A nanobody against a bacterial HicB family antitoxin

The surface this nanobody covers is made of an exposed strand edge, a helix lying beside it, and a few neighbouring loop and strand residues. It mixes hydrophobic side chains with several acidic ones, and belongs to a HicB family antitoxin from a bacterial type II toxin-antitoxin system. All structures and outcomes here are predicted by computation, and none has been tested experimentally.

Target sequence: MEGMTYKGFTVRIAVDERDDLFVGRILGLQQIVSFEAKRLEELMPAFQSAIDDYLSDFEACRGLPIP

Starting nanobody: QVQLVESGGGPVEAGGSLRLSCAASGRTSSINAMAWFRQAPGKEREFLSVLRWMSGRTSIADSVKGRFTMSRDPAKITVYLQMNGLKPEDTAVYYCAAVSYYLGGKLDKERHFDDWGQGTQVTVSS

This is the structural model for those sequences.
Amino acid sequence: MEGMTYKGFTVRIAVDERDDLFVGRILGLQQIVSFEAKRLEELMPAFQSAIDDYLSDFEACRGLPIP
Amino acid sequence: QVQLVESGGGPVEAGGSLRLSCAASGRTSSINAMAWFRQAPGKEREFLSVLRWMSGRTSIADSVKGRFTMSRDPAKITVYLQMNGLKPEDTAVYYCAAVSYYLGGKLDKERHFDDWGQGTQVTVSS
């Protein structure tokens, strides 16, 4: 069981064979938050960046996070 | 579903300016980003600019940087594309697009967007 974890979030990874991509969906959020990576070694950086960007954009707009 | 309606296209002389508008309606509270693309005859659809709705942050393609600017009016749920210094090679159908989920990374591909407008024609004469 593989589990990437960052700032308390986990992820589900799938392969999009049509576009030759890994696609991640961040778990535990009420909004759909996703990211892409072309190569396996890019998955962890993409995951971390997506979480950081989402949290930054959300806090800039509302001042309170949505779980 | 989000409905997108572009306007402001038309003929313009080289060196001229146009401002395109795209008004969103329907389930607009779900919009996370809006973008402009264009497609010239016989060519692939080209990314121009994207705006992340929550933050208002924008990104613009290098090919039009310095000439095109994207902005929004949040009260009207509308985005704009200001196009200056127009050239004949800017002749294309211009499309507005939107996505209703948060996608990390660069939003610069057709596949990133769920909803599309019908397009507005821009024709730049010599």

Numbering runs sequentially along each chain and follows no antibody scheme. At the start, the binder's CDR3 lies along target I32 to E36 and reaches D19, L21 and the helix, while CDR2 meets that helix at target D57 and C61. Each design mutates the best one so far, the parent, and is compared with it.

Design 1. Y to E at position 102, in CDR3, is predicted to be strongly deleterious. The parent's tyrosine makes backbone hydrogen bonds with target I32 and S34, packs against V33, Y54 and D57, and hydrogen-bonds to D57 and the backbone of D53. With glutamate, no reliable binding mode emerges, probably because the ring is gone and a negative charge faces two aspartates.

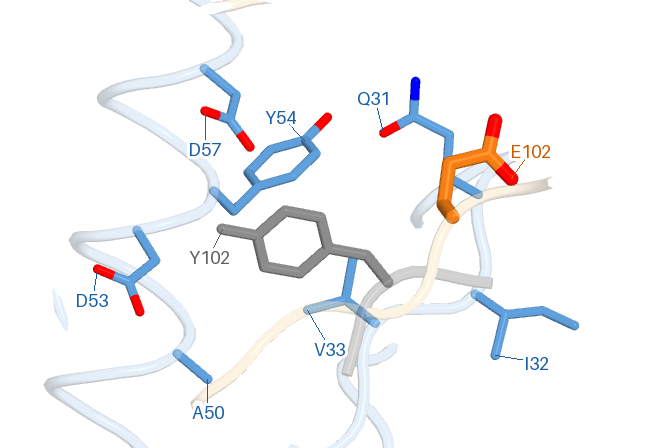
Y to E at position 102 near target V33, D53, Y54 and D57, with the old side chain gray, the new one orange and target residues blue. Throughout, dashed lines are the polar contacts of just the one model drawn; the text follows the consensus of the predictions, so the two can differ.

Design 2. L to T at position 103 and R to F at position 111, both in CDR3, come out far behind in the prediction. In the parent, the leucine rests on target S34 and F35, and the arginine lies against D19 and L21 and forms a salt bridge with E36. The variant cannot be placed with confidence. Losing either the hydrophobic bulk or the charge could be responsible.

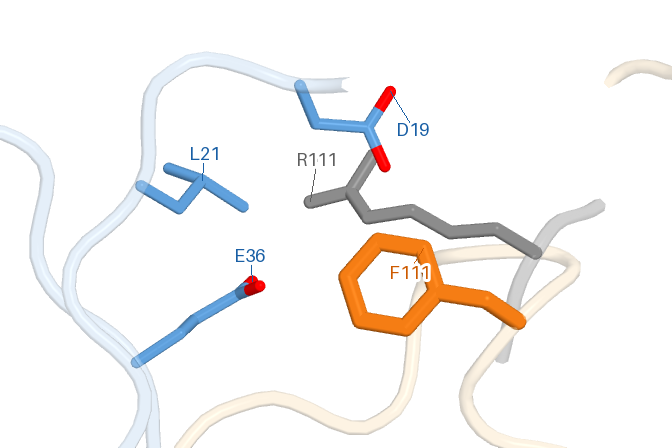
R to F at position 111, with target D19, L21 and E36.

Design 3. With Y to F at position 101 and Y to S at position 102, the modelled interface deteriorates sharply. The parent's Y101 packs against target I32 and S34, and phenylalanine removes only its hydroxyl, whereas serine removes the whole ring at 102. No dependable complex results. The serine is the likelier cause, although the pair cannot establish that.

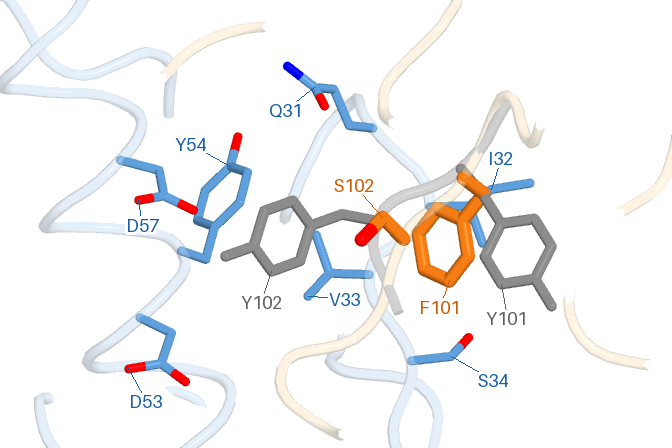
Y to F at position 101 and Y to S at position 102, laid onto the parent's pose beside target I32, S34, Y54 and D57.

Design 4. Y to L at position 102 is expected to hurt badly. Leucine could offer some packing against target V33 and Y54, but it is shorter than tyrosine and has no polar group for D53 or D57. The binder's position becomes uncertain, which suggests that hydrophobicity alone is not enough here.

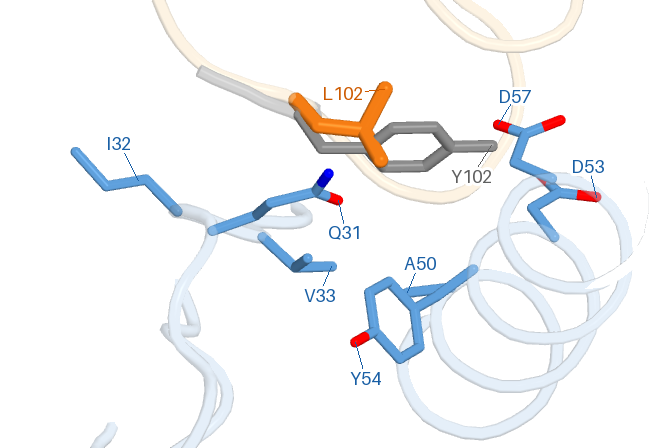
Y to L at position 102, with target V33, D53, Y54 and D57.

Design 5. Y to I at position 101 comes out far ahead in the prediction. Isoleucine keeps the contact with target I32 and gives up the one with S34, while the binder's M54 in CDR2 gains packing against target D57 and F58. A compact, beta-branched residue suits an extended backbone and may let the binder settle closer to the helix. This design becomes the parent.

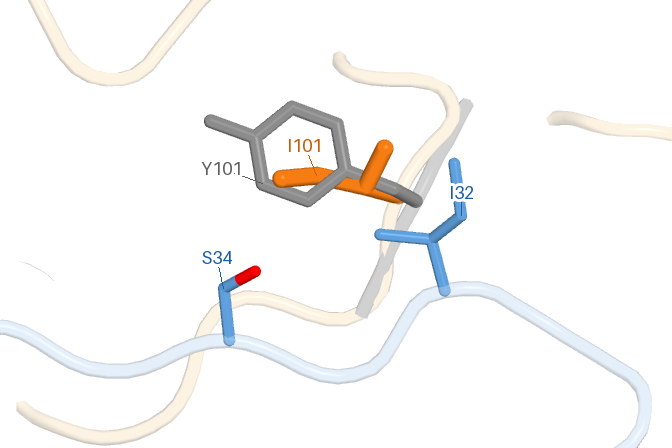
Y to I at position 101, with target I32 and S34.

Design 6. G to W at position 104, in CDR3, makes the modelled interaction much weaker. The glycine forms a backbone hydrogen bond with target S34, and with tryptophan there is no trustworthy docked arrangement. The close approach to the strand probably leaves no room for an indole, or needs a backbone conformation that favors glycine.

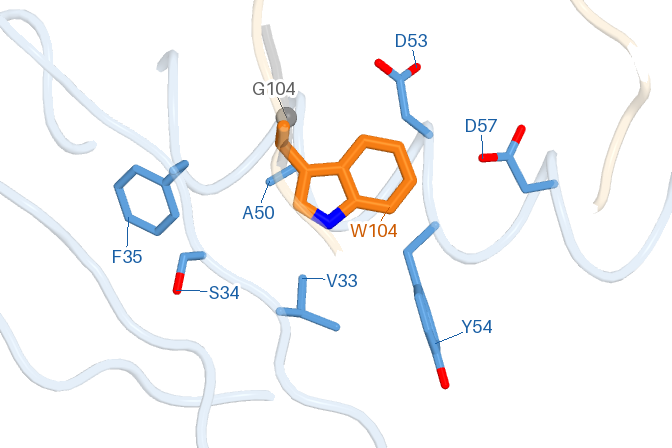
G to W at position 104, with target V33, S34, F35 and Y54.

Design 7. M to R at position 54, together with I to Y at position 101, is predicted to be highly deleterious. The parent's methionine packs against target Y54, D57 and F58, and its isoleucine against I32, but the variant finds no clear placement. Restoring Y101 makes this the starting design with only R54 added, so the lost placement points to the arginine. Its charge presumably suits the aromatic patch poorly, despite the nearby aspartate.

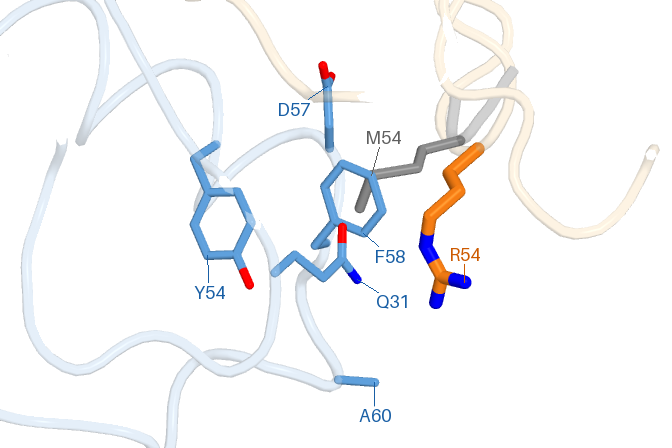
M to R at position 54, with target Y54, D57 and F58.

Design 8. N to S at position 32, in CDR1, and S to N at position 55, in CDR2, are expected to hurt a great deal. The binder's N32 only grazes target Q31, and serine makes no lasting contact. At 55, packing against target D57 gives way to a hydrogen bond with it. These small changes do not explain so large a drop, and neither mutation can be singled out.

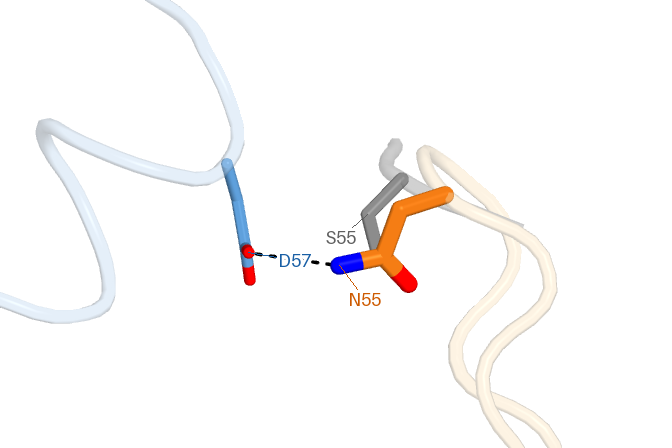
S to N at position 55, with target D57.

Design 9. With S to A at position 55, the modelled interface improves. Alanine packs against target D57 just as serine does, so the contacts offer no clear reason. The serine makes no hydrogen bond to the target, and removing its hydroxyl may spare the cost of partly burying a polar group. A55 is carried forward alongside I101.

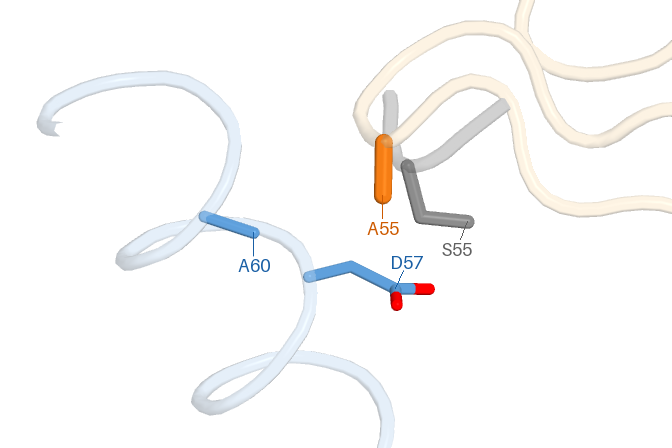
S to A at position 55, with target D57 and A60.

Design 10. L to G at position 103 falls far behind in the prediction. The side chain that covers target S34 and F35 disappears, and the complex is no longer well defined. Glycine also adds flexibility between two binder residues that hydrogen-bond to the strand, so both packing and backbone order may suffer.

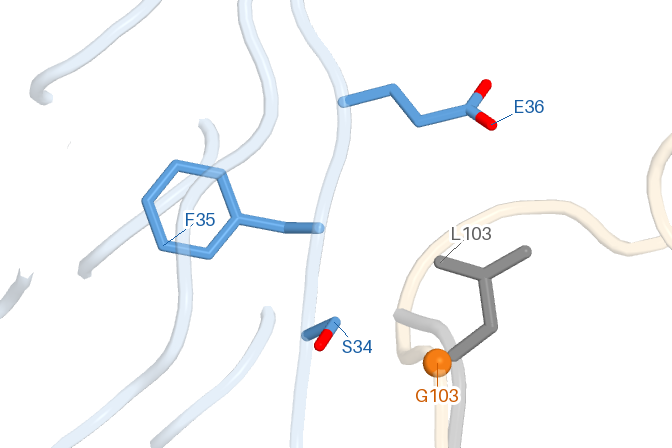
L to G at position 103, laid onto the parent's pose beside target S34, F35 and E36.

Design 11. I to T at position 101 and H to L at position 112, also in CDR3, leave the modelled interaction much weaker. Threonine still packs against target I32, but leucine only brushes E36, to which the histidine hydrogen-bonds. The binder's R111 loses target D19, while its M54 picks up C61. Poorer polar pairing at the acidic patch is plausible, though the less hydrophobic threonine may contribute too.

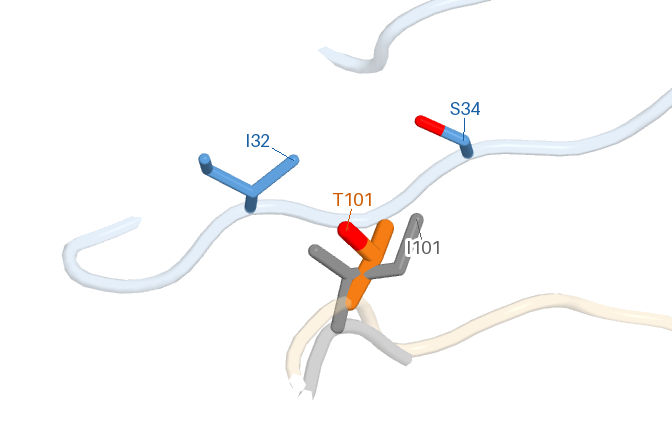
I to T at position 101, with target I32 and S34.

Design 12. Y to E at position 102, now on the parent carrying A55 and I101, is again predicted to be strongly deleterious. As in design 1, the binder has no reliable placement. The gains elsewhere apparently cannot make up for the tyrosine's packing on target V33 and Y54 and its hydrogen bonds to the helix.

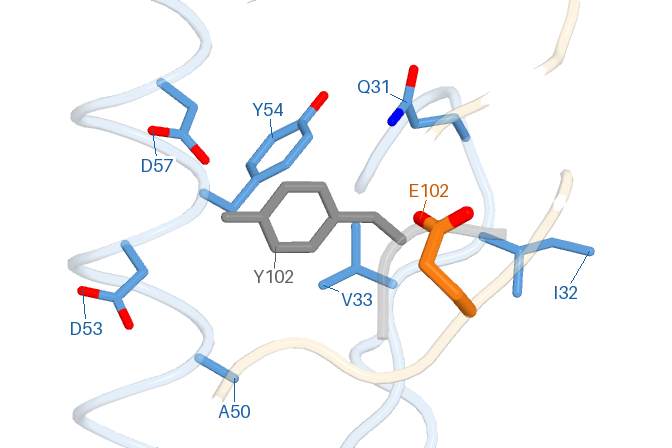
Y to E at position 102, laid onto the parent's pose beside target V33, D53, Y54 and D57.

Design 13. Y to W at position 102 with L to F at position 103 comes out behind in the prediction. Tryptophan keeps the backbone bonds to target I32 and S34 and the hydrogen bond to D57, and packs against V33, A50, D53 and Y54. It loses the bond to the D53 backbone and the packing on D57. Phenylalanine adds target E36 to S34 and F35, and the binder's M54 gains C61. The larger rings are accommodated, but either may fit less well.

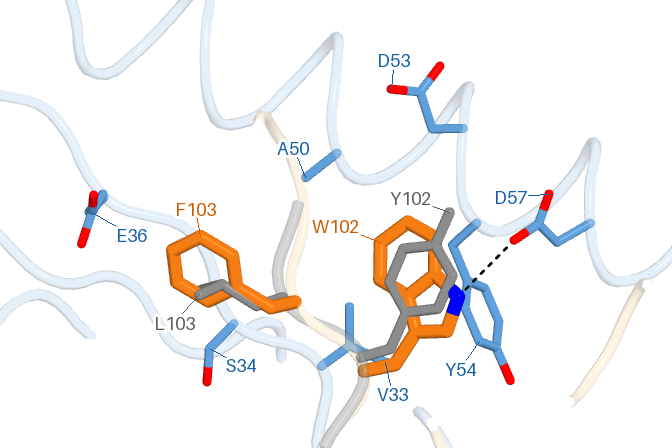
Y to W at position 102 and L to F at position 103, with target V33, S34, E36, D53 and Y54.

Design 14. R to F at position 111, this time alone, is expected to hurt severely. The binder cannot be docked convincingly, so this half of design 2 is damaging by itself. Phenylalanine might cover target L21, but it cannot form the salt bridge with E36 or complement the charge of D19.

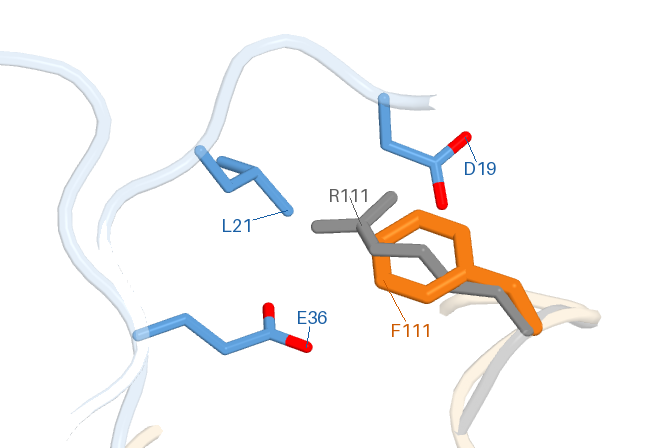
R to F at position 111, laid onto the parent's pose beside target D19, L21 and E36.

Design 15. The modelled interface deteriorates greatly with Y to H at position 102. Histidine is aromatic and can donate a hydrogen bond, yet no secure binding mode is found. Its smaller, more polar ring probably cannot both pack against target V33 and Y54 and reach D53 and D57.

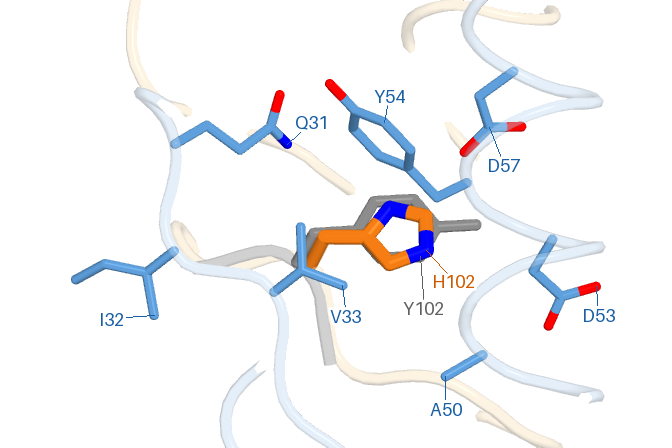
Y to H at position 102, with target V33, D53, Y54 and D57.

Design 16. A to V at position 55 and V to L at position 99 are together predicted to be beneficial. Valine packs against target D57 as alanine does, with more nonpolar surface. Position 99, in CDR3, has no persistent target contact before or after, so any effect there is probably indirect. The contacts do not say which mutation helps, and both pass into the new parent.

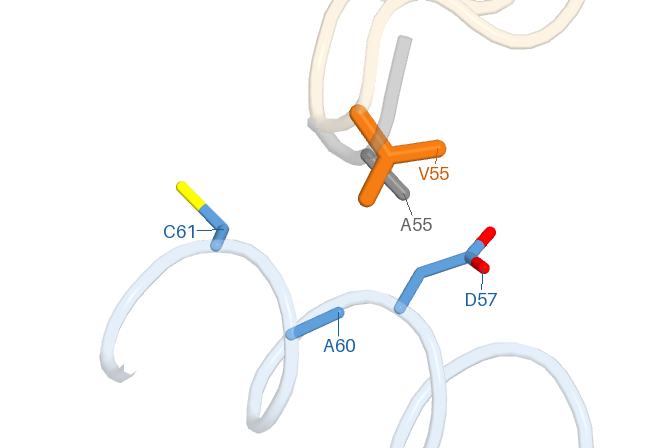
A to V at position 55, with target D57, A60 and C61.

Design 17. R to I at position 52, in CDR2, makes the modelled interaction far weaker. Both side chains make only glancing contact with target D57, but the binder's M54 loses its packing against target Y54. The arginine may support the loop's shape or supply favorable charge near the acidic helix.

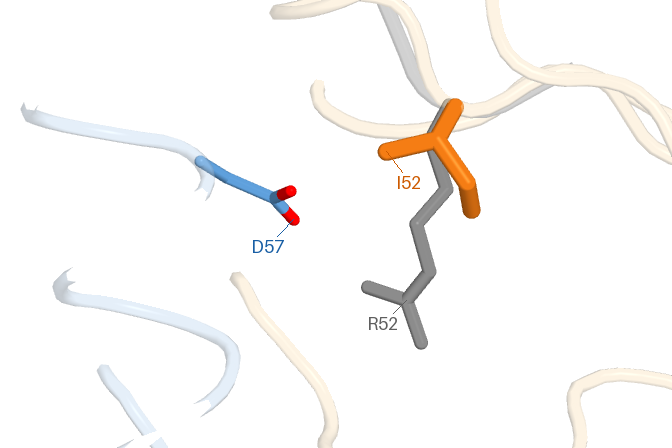
R to I at position 52, with target D57.

Design 18. Y to S at position 102 and R to K at position 111 end up far behind in the prediction, and the variant has no well-defined placement. Serine removes the ring that lies against target V33 and Y54. Lysine keeps a positive charge for E36 but lacks arginine's broad guanidinium group. Since every other replacement of Y102 also accompanies a loss, this says little about lysine itself.

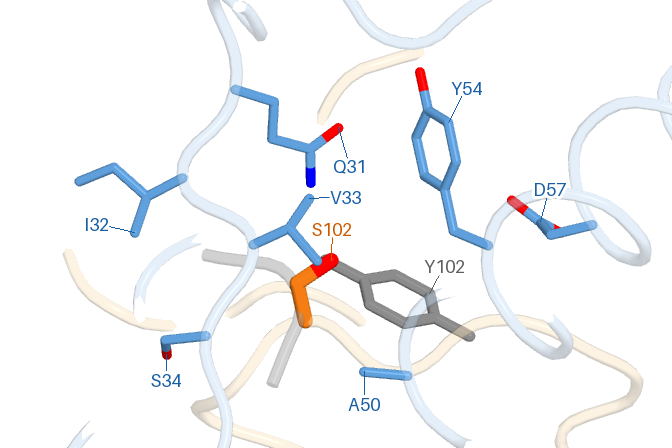
Y to S at position 102, with target V33, Y54 and D57.

Design 19. M to I at position 54 is predicted to be deleterious. In this parent the methionine spans target Y54, D57, F58 and C61, whereas isoleucine reaches only C61. The binder's N32 also loses a hydrogen bond to target Q31. A long, flexible side chain seems to follow this helix face better than a short, branched one.

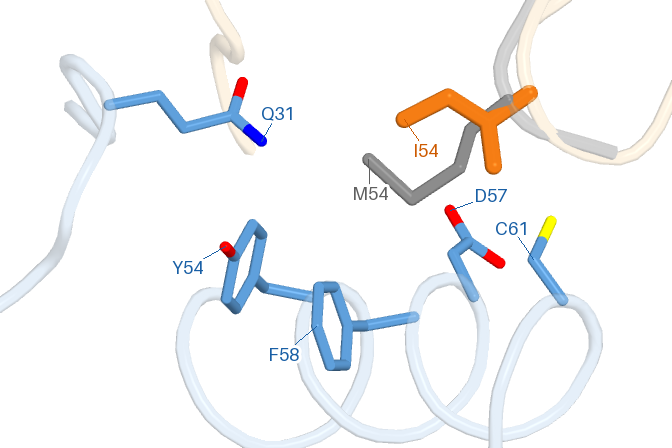
M to I at position 54, with target Y54, D57, F58 and C61.

The best design overall is design 16, which differs from the start by S to V at position 55, V to L at position 99 and Y to I at position 101. It comes out far ahead of the start in the prediction, with a confidently modelled interface.

Final nanobody: QVQLVESGGGPVEAGGSLRLSCAASGRTSSINAMAWFRQAPGKEREFLSVLRWMVGRTSIADSVKGRFTMSRDPAKITVYLQMNGLKPEDTAVYYCAALSIYLGGKLDKERHFDDWGQGTQVTVSS

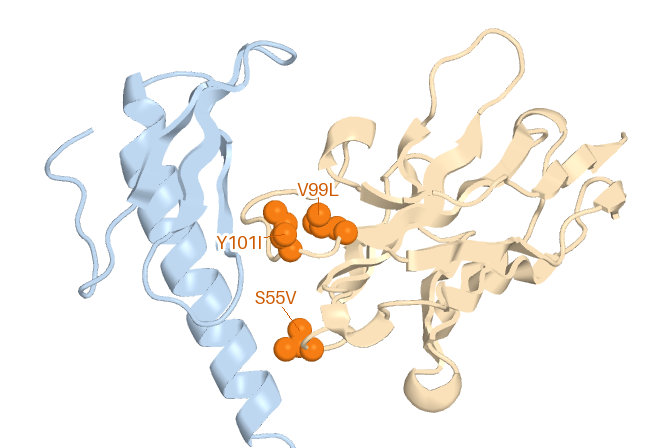
The whole final complex, with the target pale blue, the binder pale orange and the side chains that differ from the start as orange spheres.

Against this target, the predictions favor a CDR3 that pairs its backbone with target I32 and S34. That means compact, hydrophobic isoleucine at binder position 101, tyrosine at 102 to join strand packing to hydrogen bonds with the helix, leucine at 103 over target F35, and glycine at 104. At target E36 they favor the binder's R111 and, less certainly, H112.

On the helix, they favor flexible methionine at binder position 54 and a small nonpolar residue at 55, with the binder's R52 retained and its R57, never varied, forming a salt bridge to target D57. The changes to avoid are replacing Y102, stripping the side chain from 103, adding bulk at 104, putting arginine or isoleucine at 54, and trading the arginine at 52 or 111 for a hydrophobic residue.